# Design review: a minibinder against an L,D-TPase domain protein from Negativicutes

The target is an L,D-TPase catalytic domain-containing protein from Negativicutes, possibly a single domain of it: MGQRTLTLEMGVLTFRDGAGNVIATFKAATGKWGATDPTVENIGPCPPGTYTLYPSEVTGGTAVSFVERNLIAHENWGLYRAPLHPNAGTDTFGRDGFFLHGGLMSPLFFHGSAGCINVGTPWDAELFPLILQSGDPILVIVSKYPNEWSTKPAWDVYIG

The starting design is a 75-residue minibinder: MSEKLAKSLEELIDKYGDLDGREELRDVVKMSYDIVKDISERNPDDDQEKVEELLEDLEELYEKIDEKIEELENQ

In silico complex, binder last:
């Protein structure tokens, strides 16, 4: 049984088990709405390449943490968050601080990300429990074309 | 917790202070209530006394936002 993977391509985040079977898919985005240049700090999508996600580094999942982080601190990472550690060979263009997280899908809160991969809430409540079923690290693969950018406004795509 | 939460949401109201912005904030408060209730029922690590306080605070905030919306509609 190989390593579990998350692949982000064309706005779809696909979770596969160690045999390569698709377990689930999620709509996802990375970077500010419409951004395509991964070299631009705080605007561009998560750089293409591979990252490692450690289930032991997942945080969140409680009502108190949700309220503290999203409603009080206005950090809008939803129910769950986990760091993405760039693997050797991934060029991050000097950028750092990449995460996979949820987020409230409201025009008041959602304007894209600074380069994190955002799956939205409540869909993080489906994804992250799957991640947590094992302590084994997950290989995260970011495509050169990670987003679905369409003629629709981003909020139409991600507001449920 | 309730004072910080109310202040935070009032700051959002001030930032997005038209009628449409307040309706969106009311929707966020309702979503948040549902999220808090659902995750707390599934997660034994949540302090249930704090969860009950949060739910009461969110319900009260929903009602306050709803009252303000009604007031603005009557202007």
């Amino acid at each position: 049984m190989g390593q579990r993977t998350l692949t982000l391509e064309m706005g779809v985040l696909t979770f596969r088990d160690g045999a390569g079977n698709v377990i689930a898919t999620f709509k996802a985005a990375t970077g500010k709405w419409g951004a395509t240049d991964p070299t631009v700090e705080n605007i561009g999508p998560c750089p293409p390449g591979t990252y490692t996600l450690y289930p032991s580094e997942v945080t969140g999942g409680t009502a108190v943490s949700f309220v503290e982080r999203n409603l009080i601190a206005h950090e809008n990472w939803g129910l769950y968050r986990a760091p993405l550690h760039p693997n050797a060979g991934t060029d991050t263009f000097g950028r750092d601080g990449f995460f996979l997280h949820g987020g409230l899908m409201s025009p008041l809160f959602f304007h894209g990300s600074a380069g994190c991969i955002n799956v939205g809430t409540p869909w993080d409540a489906e994804l992250f429990p799957l991640i947590l079923q094992s302590g084994d690290p997950i290989l995260v693969i970011v495509s050169k074309y990670p987003n679905e950018w369409s003629t629709k406004p981003a909020w139409d795509v991600y507001i449920g | 917790m309730s004072e910080k939460l109310a202040k935070s949401l009032e700051e959002l109201i001030d930032k997005y202070g038209d009628l449409d912005g307040r309706e969106e904030l009311r929707d966020v408060v309702k979503m948040s209530y549902d999220i808090v209730k659902d995750i707390s029922e599934r997660n034994p690590d949540d302090d249930q006394e704090k969860v009950e306080e949060l739910l009461e605070d969110l319900e009260e905030l929903y009602e306050k936002i709803d009252e303000k919306i009604e007031e603005l509609e009557n202007q």

The site is largely hydrophobic. It includes a helical stretch of the target bearing A63, V64, F66, V67, L71 and I72, and loops bearing H74, L79, P107, L108, F109 and T121. The binder's first helix lies by L71, I72 and H74, its second runs from L108 across F66 to A63, and its third covers V64 and V67.

Nothing here has been made or assayed, so all structures and binding effects are predictions. Each trial is compared with the template, the best design up to that point.

## 1. L5F+E24D

Predicted binding is weaker. In the template, binder L5 in the first helix rests on target V67, L71 and I72, while E24 in the second lies against P107 and L108. The variant cannot be placed reliably, so its contacts are unknown. The ring may crowd the first patch, or aspartate may fall short of the second. Neither change is kept.

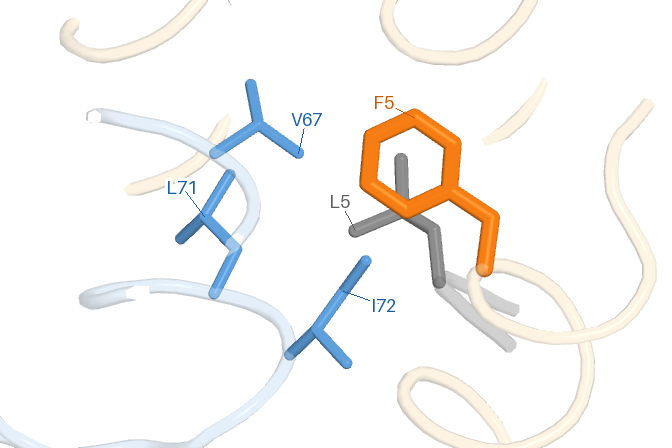
L5F beside target V67, L71 and I72, with the old side chain in gray, the new one in orange and target residues in blue. These views use one predicted model apiece and draw its polar contacts as dashes; the discussion ignores those that don't recur across predictions.

## 2. V28A+S40H

This variant is less likely to bind, by the model. Both positions are in the second helix, where V28 meets target F109 and S40 only grazes target A63. No dependable pose emerges. Alanine would cover less of F109 and histidine would need more room near A63, but the two effects cannot be separated. The template stays.

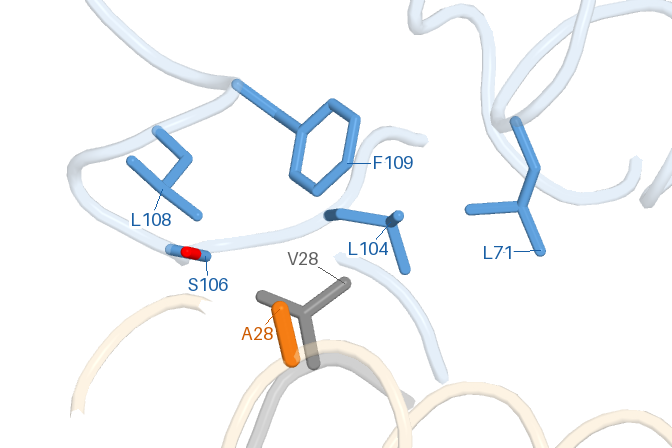
V28A among target L71, L104, S106, L108 and F109.

## 3. G21K

Predicted affinity is essentially unchanged. Binder G21, early in the second helix, hardly reaches target L108, whereas lysine lays its side chain against it. Binder Y16, E24 and L25 already surround that leucine, so a further flexible contact may add little. Glycine is retained.

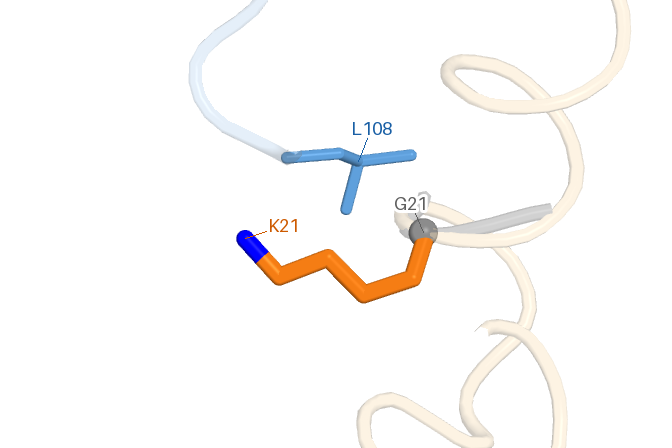
G21K next to target L108.

## 4. I39T

The design is predicted to bind more tightly. Near the end of the second helix, I39 sits on target A63 and L79. Threonine keeps both and adds target T62, and binder S32 settles against target L71. A smaller, more polar side chain may suit this spot beside the target's loop, although no new hydrogen bond appears. I39T enters the template.

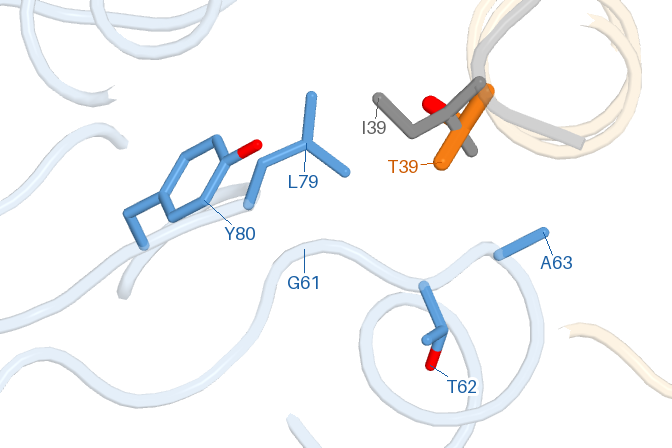
I39T with target G61, T62, A63, L79 and Y80.

## 5. E59K

The model sees no real difference in binding. Position 59 is in the third helix, and neither glutamate nor lysine holds a steady contact with the target. Reversing a charge away from the interface apparently matters little, and E59 stays.

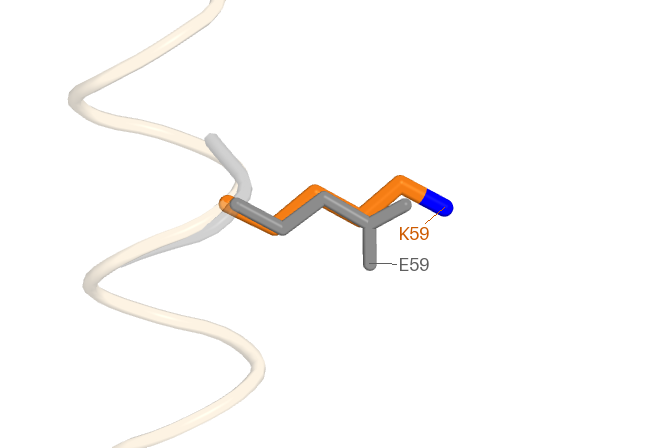
E59K, with no target residue close enough to be drawn.

## 6. I35F+S40A

Predicted affinity is higher. In the middle of the second helix, I35 contacts target F66, L79 and T121. Phenylalanine holds these and extends to P122 and A125, while A40, like the serine, only brushes A63.

Elsewhere, binder E24 gains a hydrogen bond to target S106 and V36 gains contact with F66, while M1 leaves I72 and S32 eases off L71. The ring's wider reach over nonpolar surface is the likelier source of the gain, though this trial does not isolate it. Both changes go forward.

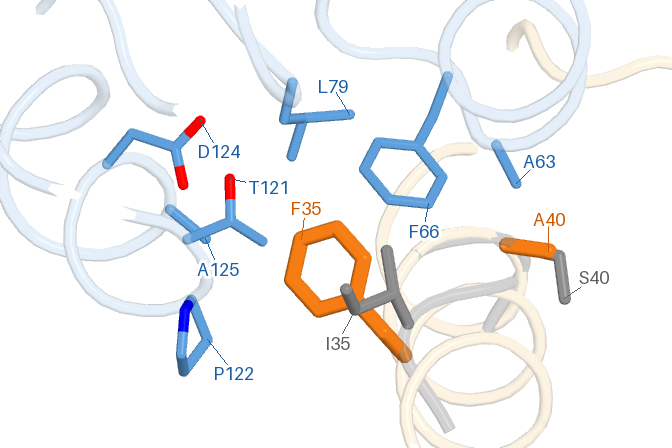
I35F+S40A with target A63, F66, L79, T121, P122 and A125.

## 7. F35H

Predicted binding is much weaker. Histidine still touches target F66, T121 and P122 but loses L79 and A125. The hydrogen bond from binder E24 to S106 also goes, while M1 and S32 regain target contacts.

Since this is a single change, it shows that position 35 matters. A ring alone is evidently not enough: with isoleucine workable and phenylalanine favored, the pocket seems to need hydrophobic bulk, which the smaller, polar imidazole supplies poorly. F35 remains.

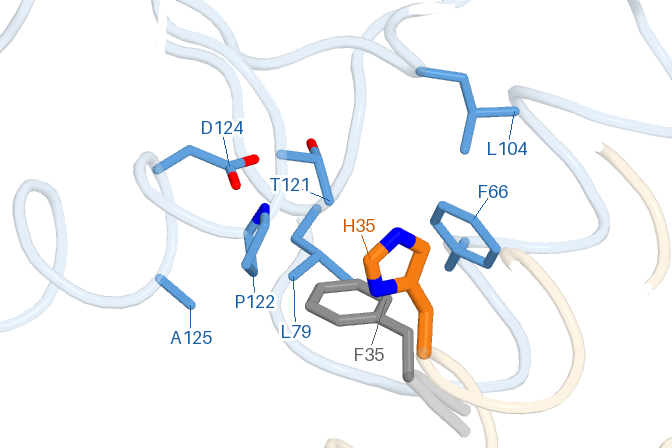
F35H among target F66, L79, T121, P122 and A125.

## 8. L9N+L12I

By the model, this pair is far less likely to bind. In the template's first helix, L9 skims target L71 and F109, and L12 lies on H74 and F109. The variant's placement is too uncertain to read contacts from. Asparagine brings a polar group to a greasy region, and isoleucine branches closer to the backbone than leucine, so either could disturb the fit. Both are dropped.

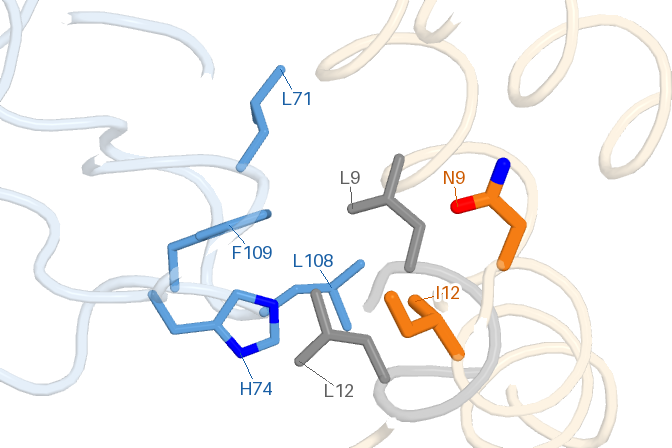
L9N+L12I, laid onto the earlier design's pose, with target L71, H74, L108 and F109.

## 9. K50P

Predicted affinity falls sharply. Binder K50, in the third helix, leans on target V64, and with proline the model finds no trustworthy arrangement of the complex. Proline lacks the backbone NH that a helix uses for hydrogen bonding, so the damage may extend to the helix that presents L54 to the target. Lysine is kept.

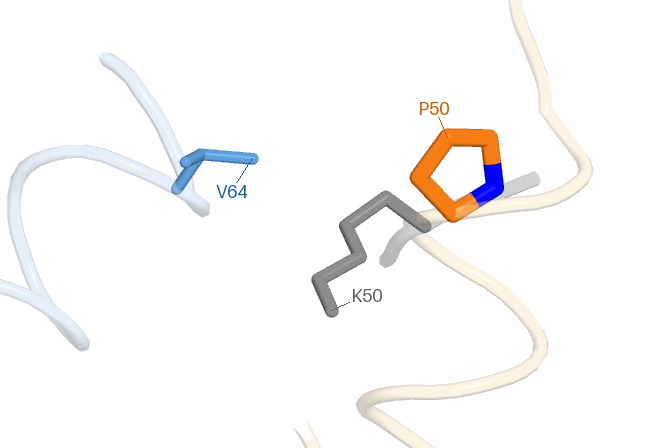
K50P beside target V64.

## 10. S32A

The variant is predicted to bind more weakly. In the second helix, S32 has glancing contacts with target F66, L71 and L104, and alanine keeps only the one with L71. The hydroxyl may help fill a small space between these residues, but such faint contacts do not fully explain the loss. The template keeps serine.

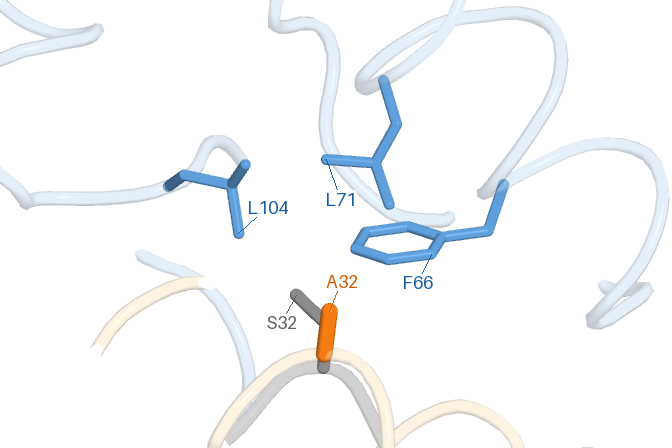
S32A with target F66, L71 and L104.

## 11. V28I+V36W

Predicted binding is far weaker. Both valines face the target from the second helix, V28 against F109 and V36 against A63 and F66. With both enlarged, no reliable pose is found. Tryptophan is much the bigger step and could prop the helix off the target, although isoleucine may contribute too. Neither is adopted.

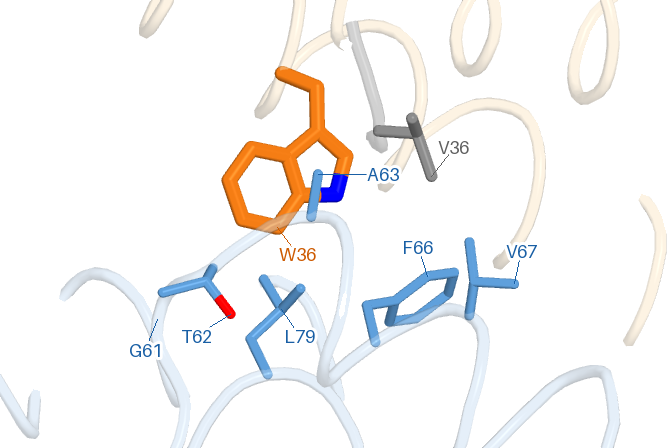
V36W among target T62, A63, F66, V67 and L79.

## 12. V28H+D46E

The design becomes much less likely to bind, by the model. In the loop after the second helix, E46 reproduces what D46 does, touching target T62 and A63 and hydrogen bonding to the backbone of A63 and V64. H28 keeps target F109 and adds L71 and L104.

Binder S32 picks up L71, but F35 moves onto L104 and loses L79 and A125, the same partners lost with F35H. A bulky polar ring at 28 may shift the helix and unseat F35, though D46E cannot be cleared. The template is unchanged.

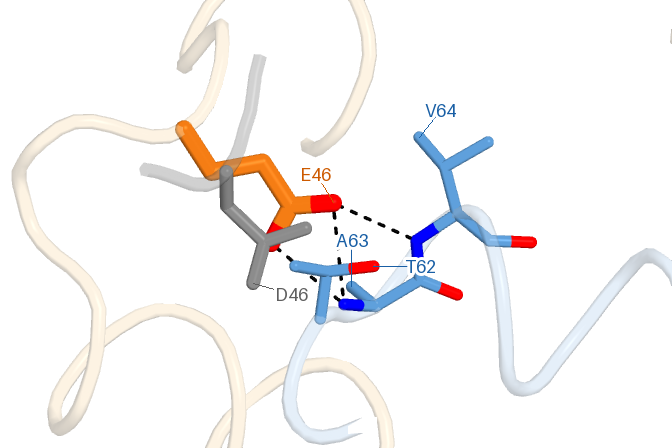
D46E beside target T62, A63 and V64.

## 13. M31F

Predicted binding is stronger. Binder M31, one helical turn before F35, contacts only target L104. Phenylalanine keeps L104 and also reaches T121 and P122, which F35 touches as well. The flat, rigid ring probably covers this surface better than flexible methionine, forming a continuous hydrophobic patch with its neighbor. M31F joins the template.

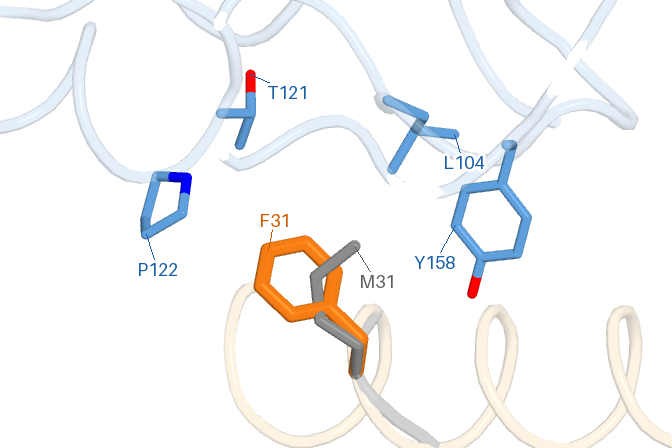
M31F with target L104, T121, P122 and Y158.

## 14. L9F+L58F

Together these raise predicted affinity. In the third helix, L58 hardly meets target L71, whereas F58 rests on both V67 and L71. In the first helix, F9 has no lasting target contact in place of leucine's light ones with L71 and F109, and binder S8 loses a contact with I72.

The contacts point to F58 covering more of the target's hydrophobic helix, but F9 could also help through packing within the binder. Both are carried forward.

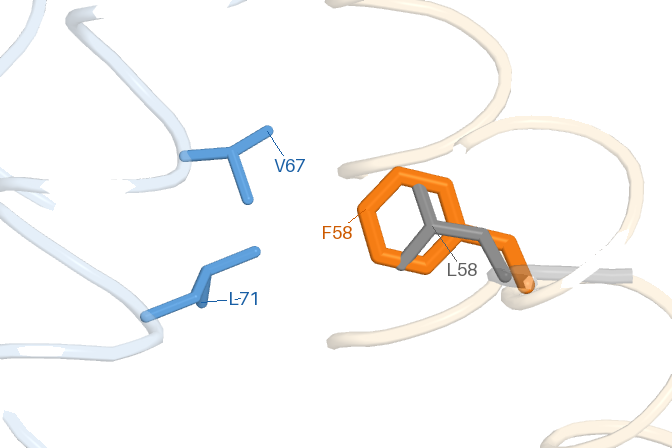
L58F next to target V67 and L71.

## 15. L25F+V51I

This variant is predicted to bind far more weakly. F25, in the second helix, lies on target L108 as leucine does. In the third helix, I51 presses on target A63 and V64, which valine only skims. Binder L54 loses V64, while F9 gains L71.

The added bulk may displace L54 or strain the bundle, but the contacts do not account for so large a drop. Both changes are discarded.

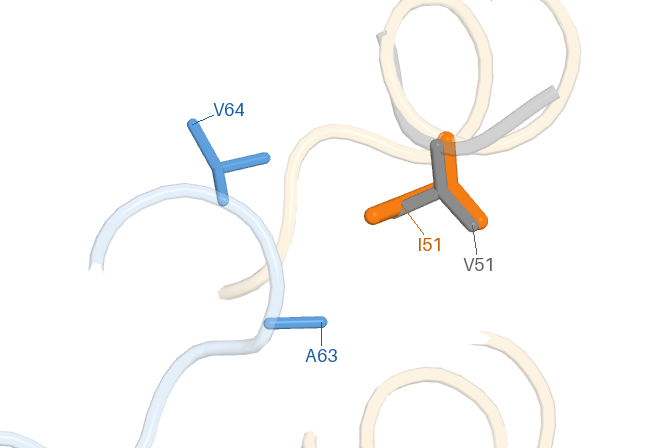
V51I beside target A63 and V64.

## 16. L5V

Predicted affinity is lower. Binder L5 now contacts only target I72, and valine does the same. Again F9 gains L71 and L54 loses V64, suggesting a small shift of the bundle. Valine is shorter and less suited to a helix, which may loosen the fit. With L5F also in a losing pair, leucine looks the best size tried here, and it stays.

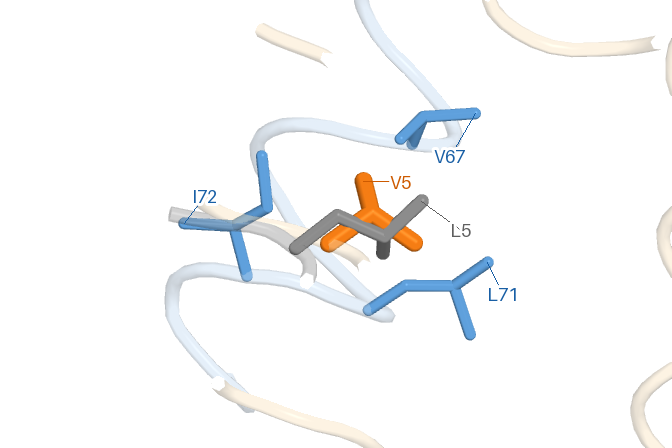
L5V with target V67, L71 and I72.

## 17. S8E

The model predicts weaker binding. In the first helix, S8 hydrogen bonds to target H74 and to the backbone of L71. Glutamate keeps the bond to H74 and touches I72, but loses the backbone bond. Binder L12 also comes off F109, while F9 gains L71.

Serine's short hydroxyl can donate a hydrogen bond to a backbone carbonyl, which a charged glutamate cannot, and this probably explains the preference. S8 is retained.

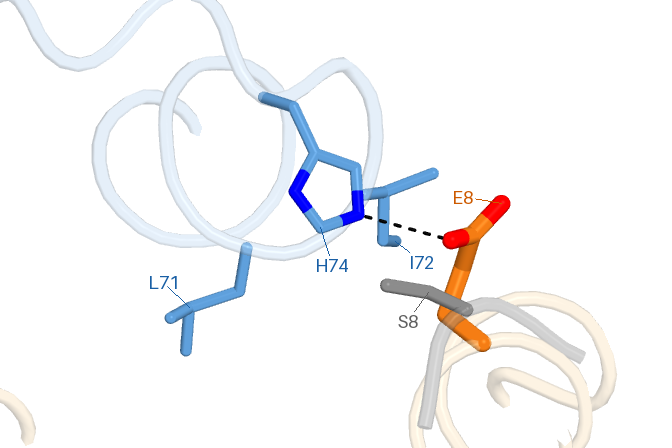
S8E beside target L71, I72 and H74.

## The resulting design

The best design overall comes from trial 14 and carries L9F+M31F+I35F+T39 in place of I39, along with S40A+L58F. Its predicted binding is far stronger than the starting design's, and the model is confident of its interface.

Its sequence is: MSEKLAKSFEELIDKYGDLDGREELRDVVKFSYDFVKDTAERNPDDDQEKVEELLEDFEELYEKIDEKIEELENQ

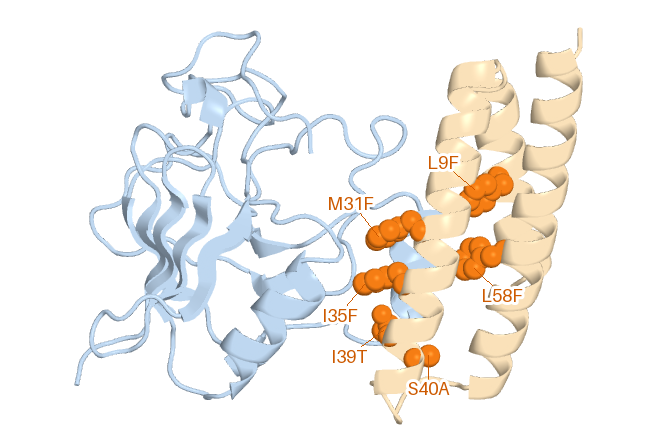
The whole final complex, with the target in pale blue, the binder in pale orange and the side chains that differ from the start as orange spheres.

## What this target wants

The predictions favor large hydrophobic side chains where there is nonpolar surface to cover. Binder F31 and F35 share target T121 and P122, with F35 also spanning F66, L79 and A125. F58 covers target V67 and L71, though it was tried only together with F9.

Around these rings, the model prefers modest sizes: leucine at 5 against target I72, serine at 32 and threonine at 39 against A63 and L79. Binder L12 and V28 on F109, L25 on L108, V36 on A63, and K50 and L54 on V64 complete the main packing. Of these, the ones that were changed always lost, though mostly in pairs that leave the blame uncertain.

Polar anchors lie at the edges. Binder S8 bonds to H74 and the L71 backbone, E24 to S106, and N43 and D46 to the target backbone at G61, A63 and V64. Only S8 was changed alone, and there the short hydroxyl is favored. Positions 21 and 59 tolerate lysine without predicted benefit.

The predictions argue against a polar ring at 35, proline in the third helix and, less certainly, extra bulk at 25, 28, 36 or 51. A new contact is not enough by itself, since several variants gain one while losing another and are predicted to bind more weakly.